The target was the DUF559 domain-containing protein from Brevundimonas.

Target sequence: MPDGISYTRAKAMRRVMTPPEARLWACLRGSRFRNLKYRRQHPVGPYILDFYCAAARLGVEIDGMGHASDEQAAHDRRRTAWLGGQGIKVIRLRAEDVRTELDGVLTFIGEAVRARLRD

Starting minibinder sequence: GEEERKKKFIRRFKKKFEKLIKKAKKKGDKSLSLKDFFKLFIKEDLDDFNYHFVKKLRKELKR

Structure prediction before any mutation:
Amino acid sequence: MPDGISYTRAKAMRRVMTPPEARLWACLRGSRFRNLKYRRQHPVGPYILDFYCAAARLGVEIDGMGHASDEQAAHDRRRTAWLGGQGIKVIRLRAEDVRTELDGVLTFIGEAVRARLRD
Amino acid sequence: GEEERKKKFIRRFKKKFEKLIKKAKKKGDKSLSLKDFFKLFIKEDLDDFNYHFVKKLRKELKR
Repeated sequence: MPDGISYTRAKAMRRVMTPPEARLWACLRGSRFRNLKYRRQHPVGPYILDFYCAAARLGVEIDGMGHASDEQAAHDRRRTAWLGGQGIKVIRLRAEDVRTELDGVLTFIGEAVRARLRD
Repeated sequence: GEEERKKKFIRRFKKKFEKLIKKAKKKGDKSLSLKDFFKLFIKEDLDDFNYHFVKKLRKELKR
């Protein structure tokens, strides 16, 4: 390895964002959306949430391709149930929704946040 | 189970959606906003917030 900094940077960069993740993050980062902080790649128990708003205990997940299998659906249900037991609600998005309907996605996230902050 | 919960949710949601549209028409509004539709879905949802599902439901009700 050329240097120790490269090793550390490689570890920090292991979780490169997909295009839809980058697109959504551009709207959420820096408290830009409704003045609330979101964290990227937030670990909770055995899971890592794509985005997480601690104030609302709200996760946002972008599904990749191939979510039609029964086994993937069962895994998604177990993940949701476990997170729910921790008081965490999750918004599930398709990559296509982020690509073609970003304004609607943001409106939906905003209403979900509002509902959870009221509770 | 879950299938029964989803069927009950859709039935209840449609009733409340129709009531909200009637109220909006009385006030001279032509339809519910996207924001108001999402607020209703989020308030009544039994499961996690699945954006794809809410899209399909909105399309069905607007047809």

All structures were computed rather than measured, as was every judgement of whether a mutation strengthened, weakened or preserved binding.

## Variant 1

With Asn50Thr, the binder was predicted to grip the target less well than the starting design, which remained the reference. In a binder loop, Asn50 had grazed the target's Arg92, whereas threonine found no lasting partner. The pose shifted, drawing the binder's Leu34 toward the target's Asp97 and Glu101 and separating binder Lys35 from target Glu111.

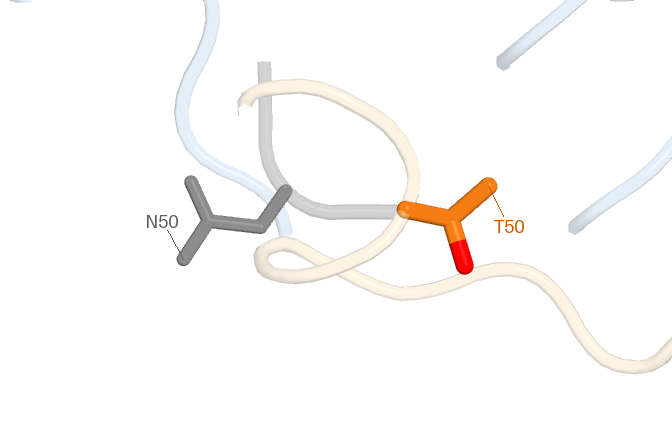
Asn50Thr with the old binder laid onto the new pose (old side chain gray, new orange); target residues, blue in these close-ups, are too distant to appear. Here and below, any dashes link polar atoms that lie close in one sampled model; some don't hold up in repeat predictions, and the text doesn't count them.

## Variant 2

Once Ser33Ala was introduced, predicted binding became far weaker, and no reliable pose emerged. Ser33 had made no steady target contact, so the interface offered no explanation. Its hydroxyl may have capped the binder's second helix.

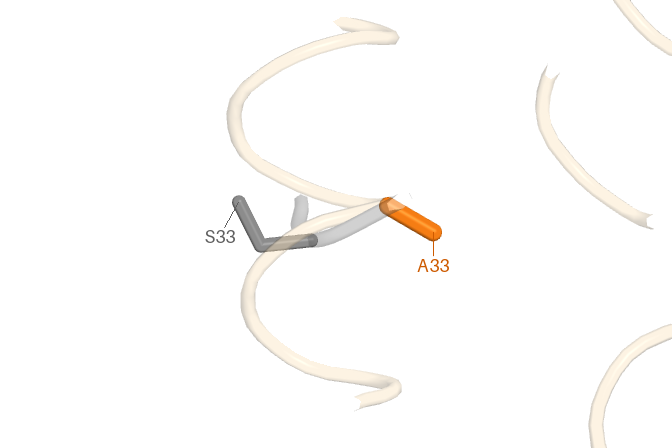
Ser33Ala, with no target residue near enough to draw.

## Variant 3

Phe13Leu + Ile42Phe + His52Gln appeared to hurt predicted binding severely, leaving the pose uncertain. Phe13 lay away from the interface in the first helix. Ile42 had packed against the target's Phe108, Glu111 and Ala112, and His52 had hydrogen-bonded to its Arg94. No single mutation could be blamed.

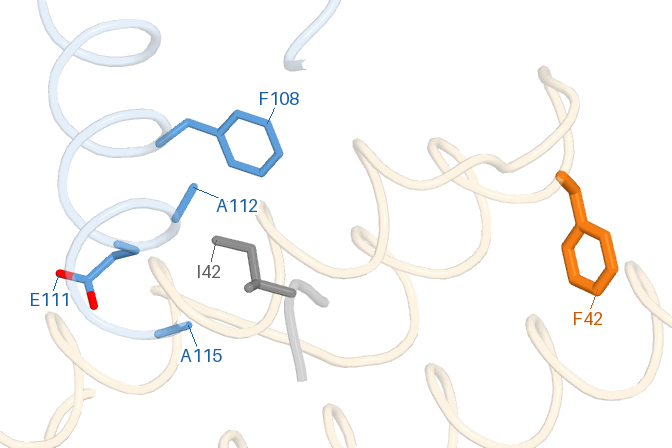
Ile42Phe laid onto the earlier pose, with target Phe108, Glu111, Ala112 and Ala115.

## Variant 4

With Lys39Arg + Asp47Pro + Asn50Thr, the modelled grip was far worse, and the binder could not be placed confidently. Lys39 had rested on the target's Glu111, and Asp47 had made a backbone hydrogen bond to its Lys89. Proline may have distorted the loop, compounding the already unfavorable threonine.

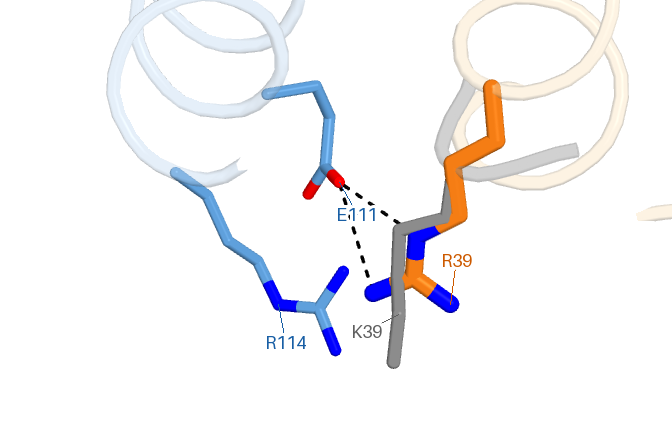
Lys39Arg, with target Glu111 and Arg114.

## Variant 5

Once Lys35Ala + His52Gln was introduced, the design became a much weaker predicted binder without a dependable pose. Alanine removed a long side chain that had lain against the target's Glu111, near Arg114. Glutamine again replaced the histidine beside target Arg94, casting suspicion on that mutation without isolating it.

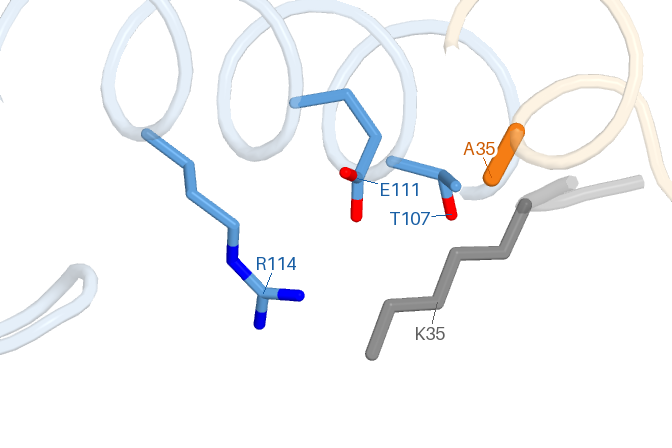
Lys35Ala laid onto the earlier pose, with target Thr107, Glu111 and Arg114.

## Variant 6

Asp47Pro + Tyr51Phe seemed to harm binding in the model. Phenylalanine kept tyrosine's packing on the target's Leu93, Asp97, Gly104, Val105 and Phe108 and its backbone bond to Arg92, but lacked the hydroxyl to bond with Glu101. Backbone bonds from binder residue 47 to target Lys89 and from binder Phe49 to target Val90 also vanished, so either mutation could have been responsible.

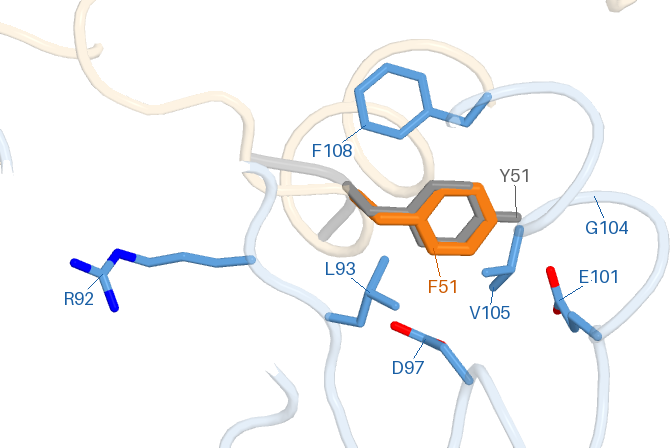
Tyr51Phe, with target Arg92, Leu93, Asp97, Glu101, Gly104, Val105 and Phe108.

## Variant 7

With Lys39Met + Phe49Leu + Lys55His, the expected grip was much poorer, and no pose was convincing. Methionine removed a positive charge beside the target's Glu111, while leucine replaced a ring packed against its Lys89, Ile91, Phe108 and Ala112. Histidine, shorter and largely neutral, was unlikely to sustain Lys55's salt bridges to target Asp97 and Glu101.

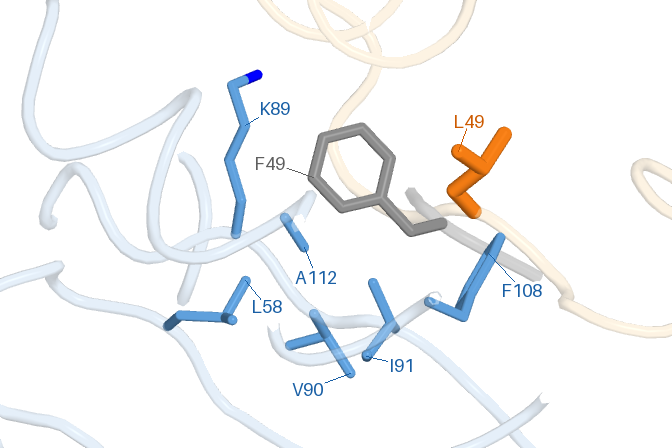
Phe49Leu, with target Leu58, Lys89, Val90, Ile91, Phe108 and Ala112.

## Variant 8

Once Ile42Val + Phe49Tyr was introduced, the design became a tighter predicted binder and the new reference. Valine retained isoleucine's partners and also touched the target's Ala115. Tyrosine preserved the ring packing and the backbone bonds to target Val90 and Arg92. These small differences did not clearly explain the gain.

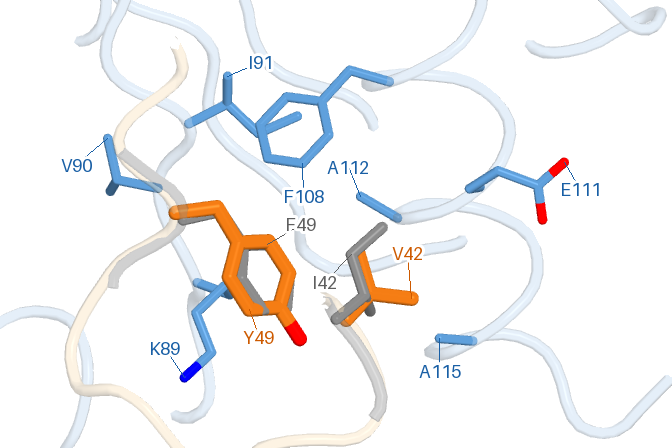
Ile42Val + Phe49Tyr, with target Lys89, Val90, Ile91, Phe108, Glu111, Ala112 and Ala115.

## Variant 9

Lys39Arg appeared to help predicted binding and was carried forward. Lysine had only packed against the target's Glu111, whereas arginine added a salt bridge, despite the like charge of target Arg114 nearby. Its longer reach probably suited this site, suggesting that the loop mutations had undermined variant 4.

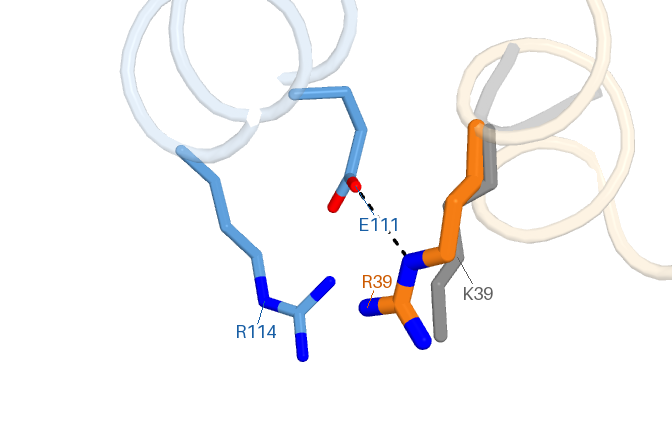
Lys39Arg, with target Glu111 and Arg114.

## Variant 10

With Arg39Ala + Asp45Ser, the computed grip deteriorated sharply, leaving no trustworthy pose. Alanine could not keep the salt bridge to the target's Glu111. This seemed the likelier cause, since Asp45 had only brushed target Lys89, although the mutations were not separated.

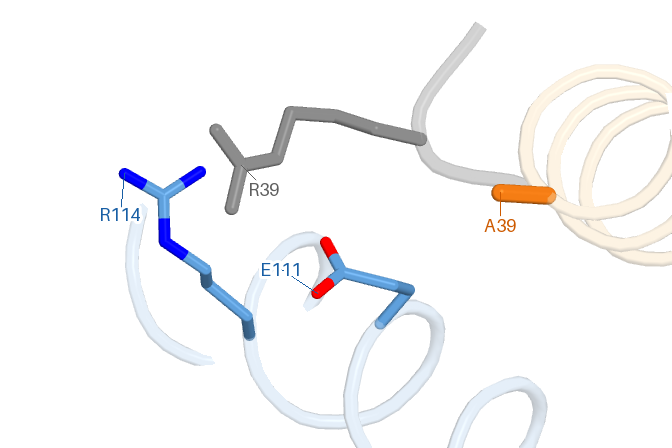
Arg39Ala laid onto the earlier pose, with target Glu111 and Arg114.

## Variant 11

Once Val42Phe was introduced, predicted binding was neither tighter nor weaker, and the reference stood. The ring covered the target's Phe108, Glu111 and Ala112, as valine had, and reached Ala115. Elsewhere, binder Tyr49 gained target Leu58, while binder Asp48 lost target Thr80 and Arg92. The site evidently accepted hydrophobic side chains of quite different sizes.

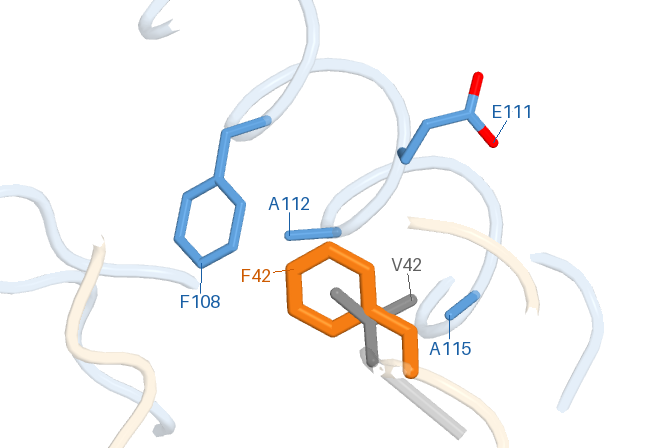
Val42Phe, with target Phe108, Glu111, Ala112 and Ala115.

## Variant 12

Asn50Glu + His52Ala seemed very damaging to predicted binding, and the pose became unresolved. Asn50 had only skimmed the target's Arg92 and Phe108, but His52 had packed against and hydrogen-bonded to its Arg94. Every replacement of this histidine had accompanied a large loss, though always alongside other mutations.

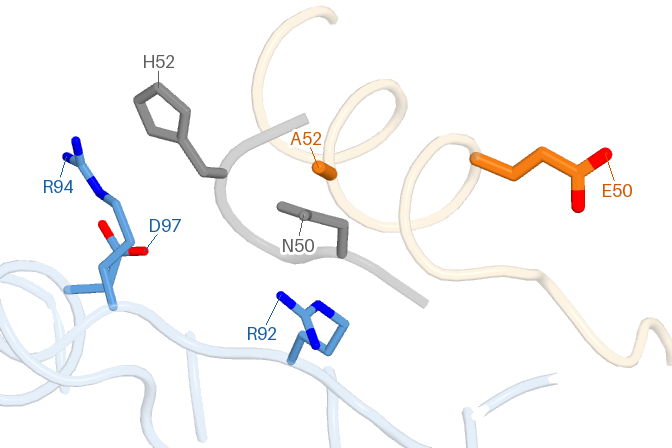
Asn50Glu + His52Ala laid onto the earlier pose, with target Arg92, Arg94 and Asp97.

## Variant 13

With Tyr51Leu + Val54Ile + Lys55Ala, the binder was predicted to hold far less well and had no settled placement. All these mutations lay in its third helix. They removed the ring wedged between the target's strand and helix, enlarged a contact with its Phe108, and eliminated the charge that had paired with its Glu101.

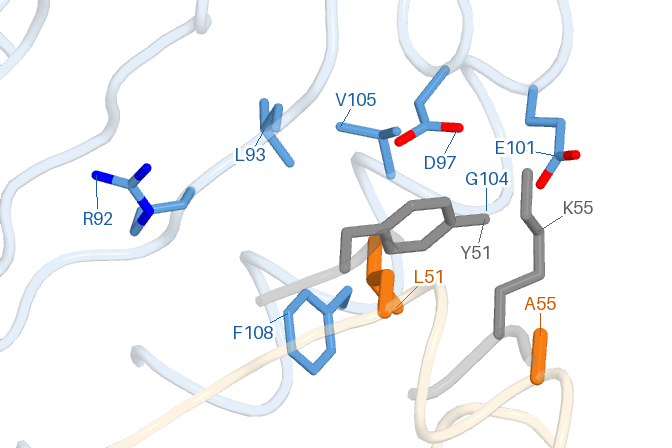
Tyr51Leu + Lys55Ala laid onto the earlier pose, with target Arg92, Leu93, Asp97, Glu101, Gly104, Val105 and Phe108.

## Variant 14

Once Leu34Ser was introduced, expected binding weakened greatly, with no credible pose. Leu34 had made only glancing contact with the target's Gly104, too little to explain the loss. A small polar residue may instead have loosened the binder's own core.

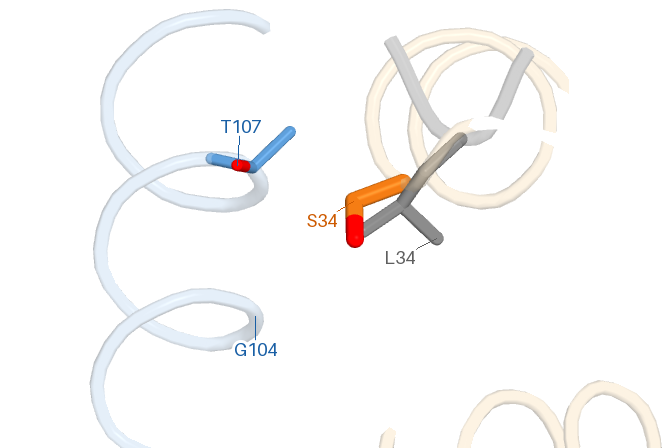
Leu34Ser, with target Gly104 and Thr107.

## Variant 15

Val42Phe + Leu46Tyr + Asn50Asp appeared to strengthen modelled binding, and this variant became the reference. Phe42 packed as in variant 11, where it had been neutral. Tyr46 lost leucine's backbone bond to the target's Lys89 and found no steady replacement. Asp50 turned a marginal contact with target Arg92 into a salt bridge, the most plausible source of the gain, although it was never tested alone.

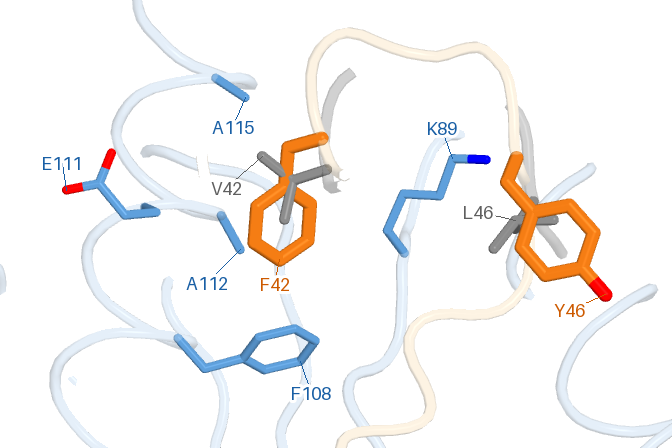
Val42Phe + Leu46Tyr, with target Lys89, Phe108, Glu111, Ala112 and Ala115.

## Variant 16

With Phe38Thr + Tyr49Glu, the predicted grip was far worse, and no clear pose remained. Phe38 had covered the target's Thr107, Phe108 and Glu111, and Tyr49 its Leu58, Lys89, Val90 and Ile91. A small polar residue and a charged one were probably poor substitutes on these largely nonpolar patches.

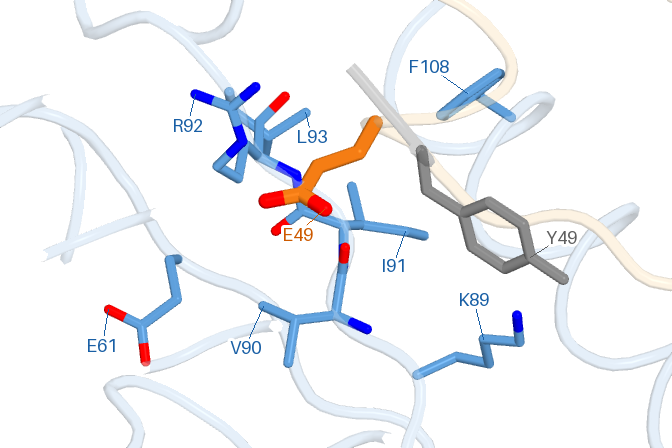
Tyr49Glu laid onto the earlier pose, with target Glu61, Lys89, Val90, Ile91, Arg92, Leu93 and Phe108.

## Variant 17

Once Phe42Asn was introduced, the design became a far weaker binder in the model. Asparagine left the target's Phe108, Glu111 and Ala112 and merely grazed Ala115 and Arg116, while binder Arg39 lost its salt bridge to target Glu111. Since isoleucine, valine and phenylalanine had all packed here, hydrophobicity appeared to matter more than size.

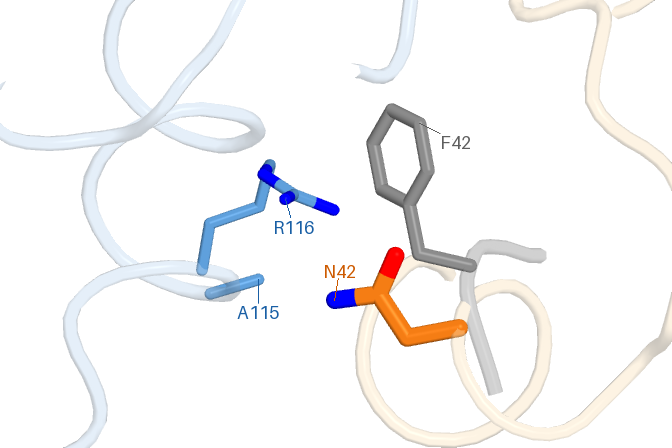
Phe42Asn with the old binder laid onto the new pose, showing target Ala115 and Arg116.

## Variant 18

Lys35His + Phe42Asn seemed to impair predicted binding greatly. Histidine hydrogen-bonded to the target's Glu111, where lysine had packed, but Asn42 had no steady partner, and binder Phe41 left target Phe108. New contacts, including binder Tyr46 on target Phe108, apparently could not compensate.

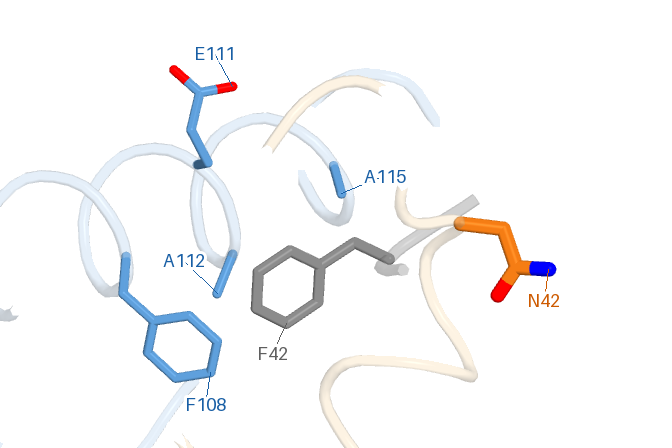
Phe42Asn, with target Phe108, Glu111, Ala112 and Ala115.

## Variant 19

With Phe38Leu + Phe41Tyr + Tyr49Phe, the computed grip was much worse. Leu38 kept phenylalanine's partners, but Tyr41 lost the target's Phe108, and Phe49 lost its Leu58 and Val90. Even these conservative mutations thinned the nonpolar packing, although their individual effects remained unknown.

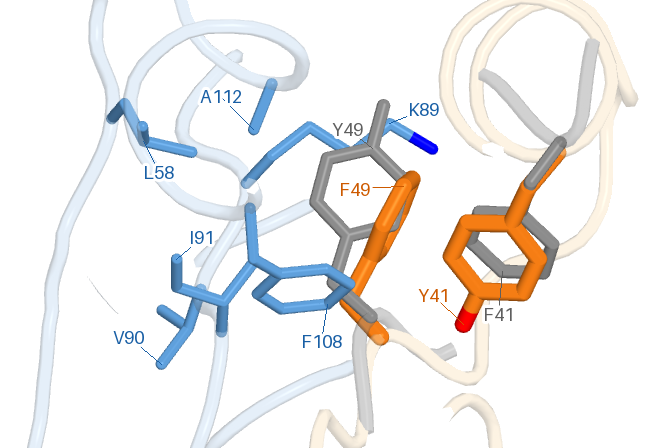
Phe41Tyr + Tyr49Phe, with target Leu58, Lys89, Val90, Ile91, Phe108 and Ala112.

## What the predictions favored

Variant 15 was the best design, with a confidently modelled interface and far better predicted binding than the start. It carried Lys39Arg + Ile42Phe + Leu46Tyr + Phe49Tyr + Asn50Asp.

Final sequence: GEEERKKKFIRRFKKKFEKLIKKAKKKGDKSLSLKDFFRLFFKEDYDDYDYHFVKKLRKELKR

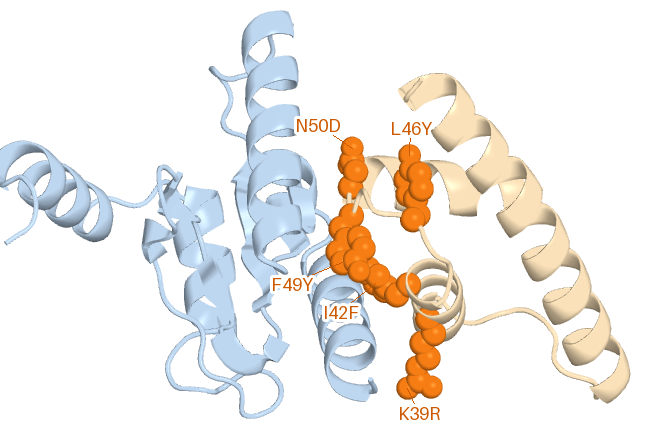
The final complex, with the target pale blue, the binder pale orange and side chains that differ from the start as orange spheres.

The predictions favored hydrophobic side chains at binder positions 38, 41, 42 and 54, gathered around the target's Phe108. They also favored tyrosines at binder positions 49 and 51, whose backbones bonded to the target strand at Arg92 while their rings packed nearby, with the Tyr51 hydroxyl reaching target Glu101. Around this core, the preferred design paired binder Arg39 with target Glu111, binder Asp48 and Asp50 with target Arg92, binder Lys55 with target Asp97 and Glu101, and binder Glu2 with target Arg77. It also kept binder His52 against target Arg94.

The clearest binder changes to avoid were asparagine at 42, threonine at 50, alanine at 33 and serine at 34, the last two despite little or no target contact. Proline at 47, loss of the interface aromatics or His52, and removal of the positive charge at 39 or 55 were also disfavored, though on evidence from combined mutations only.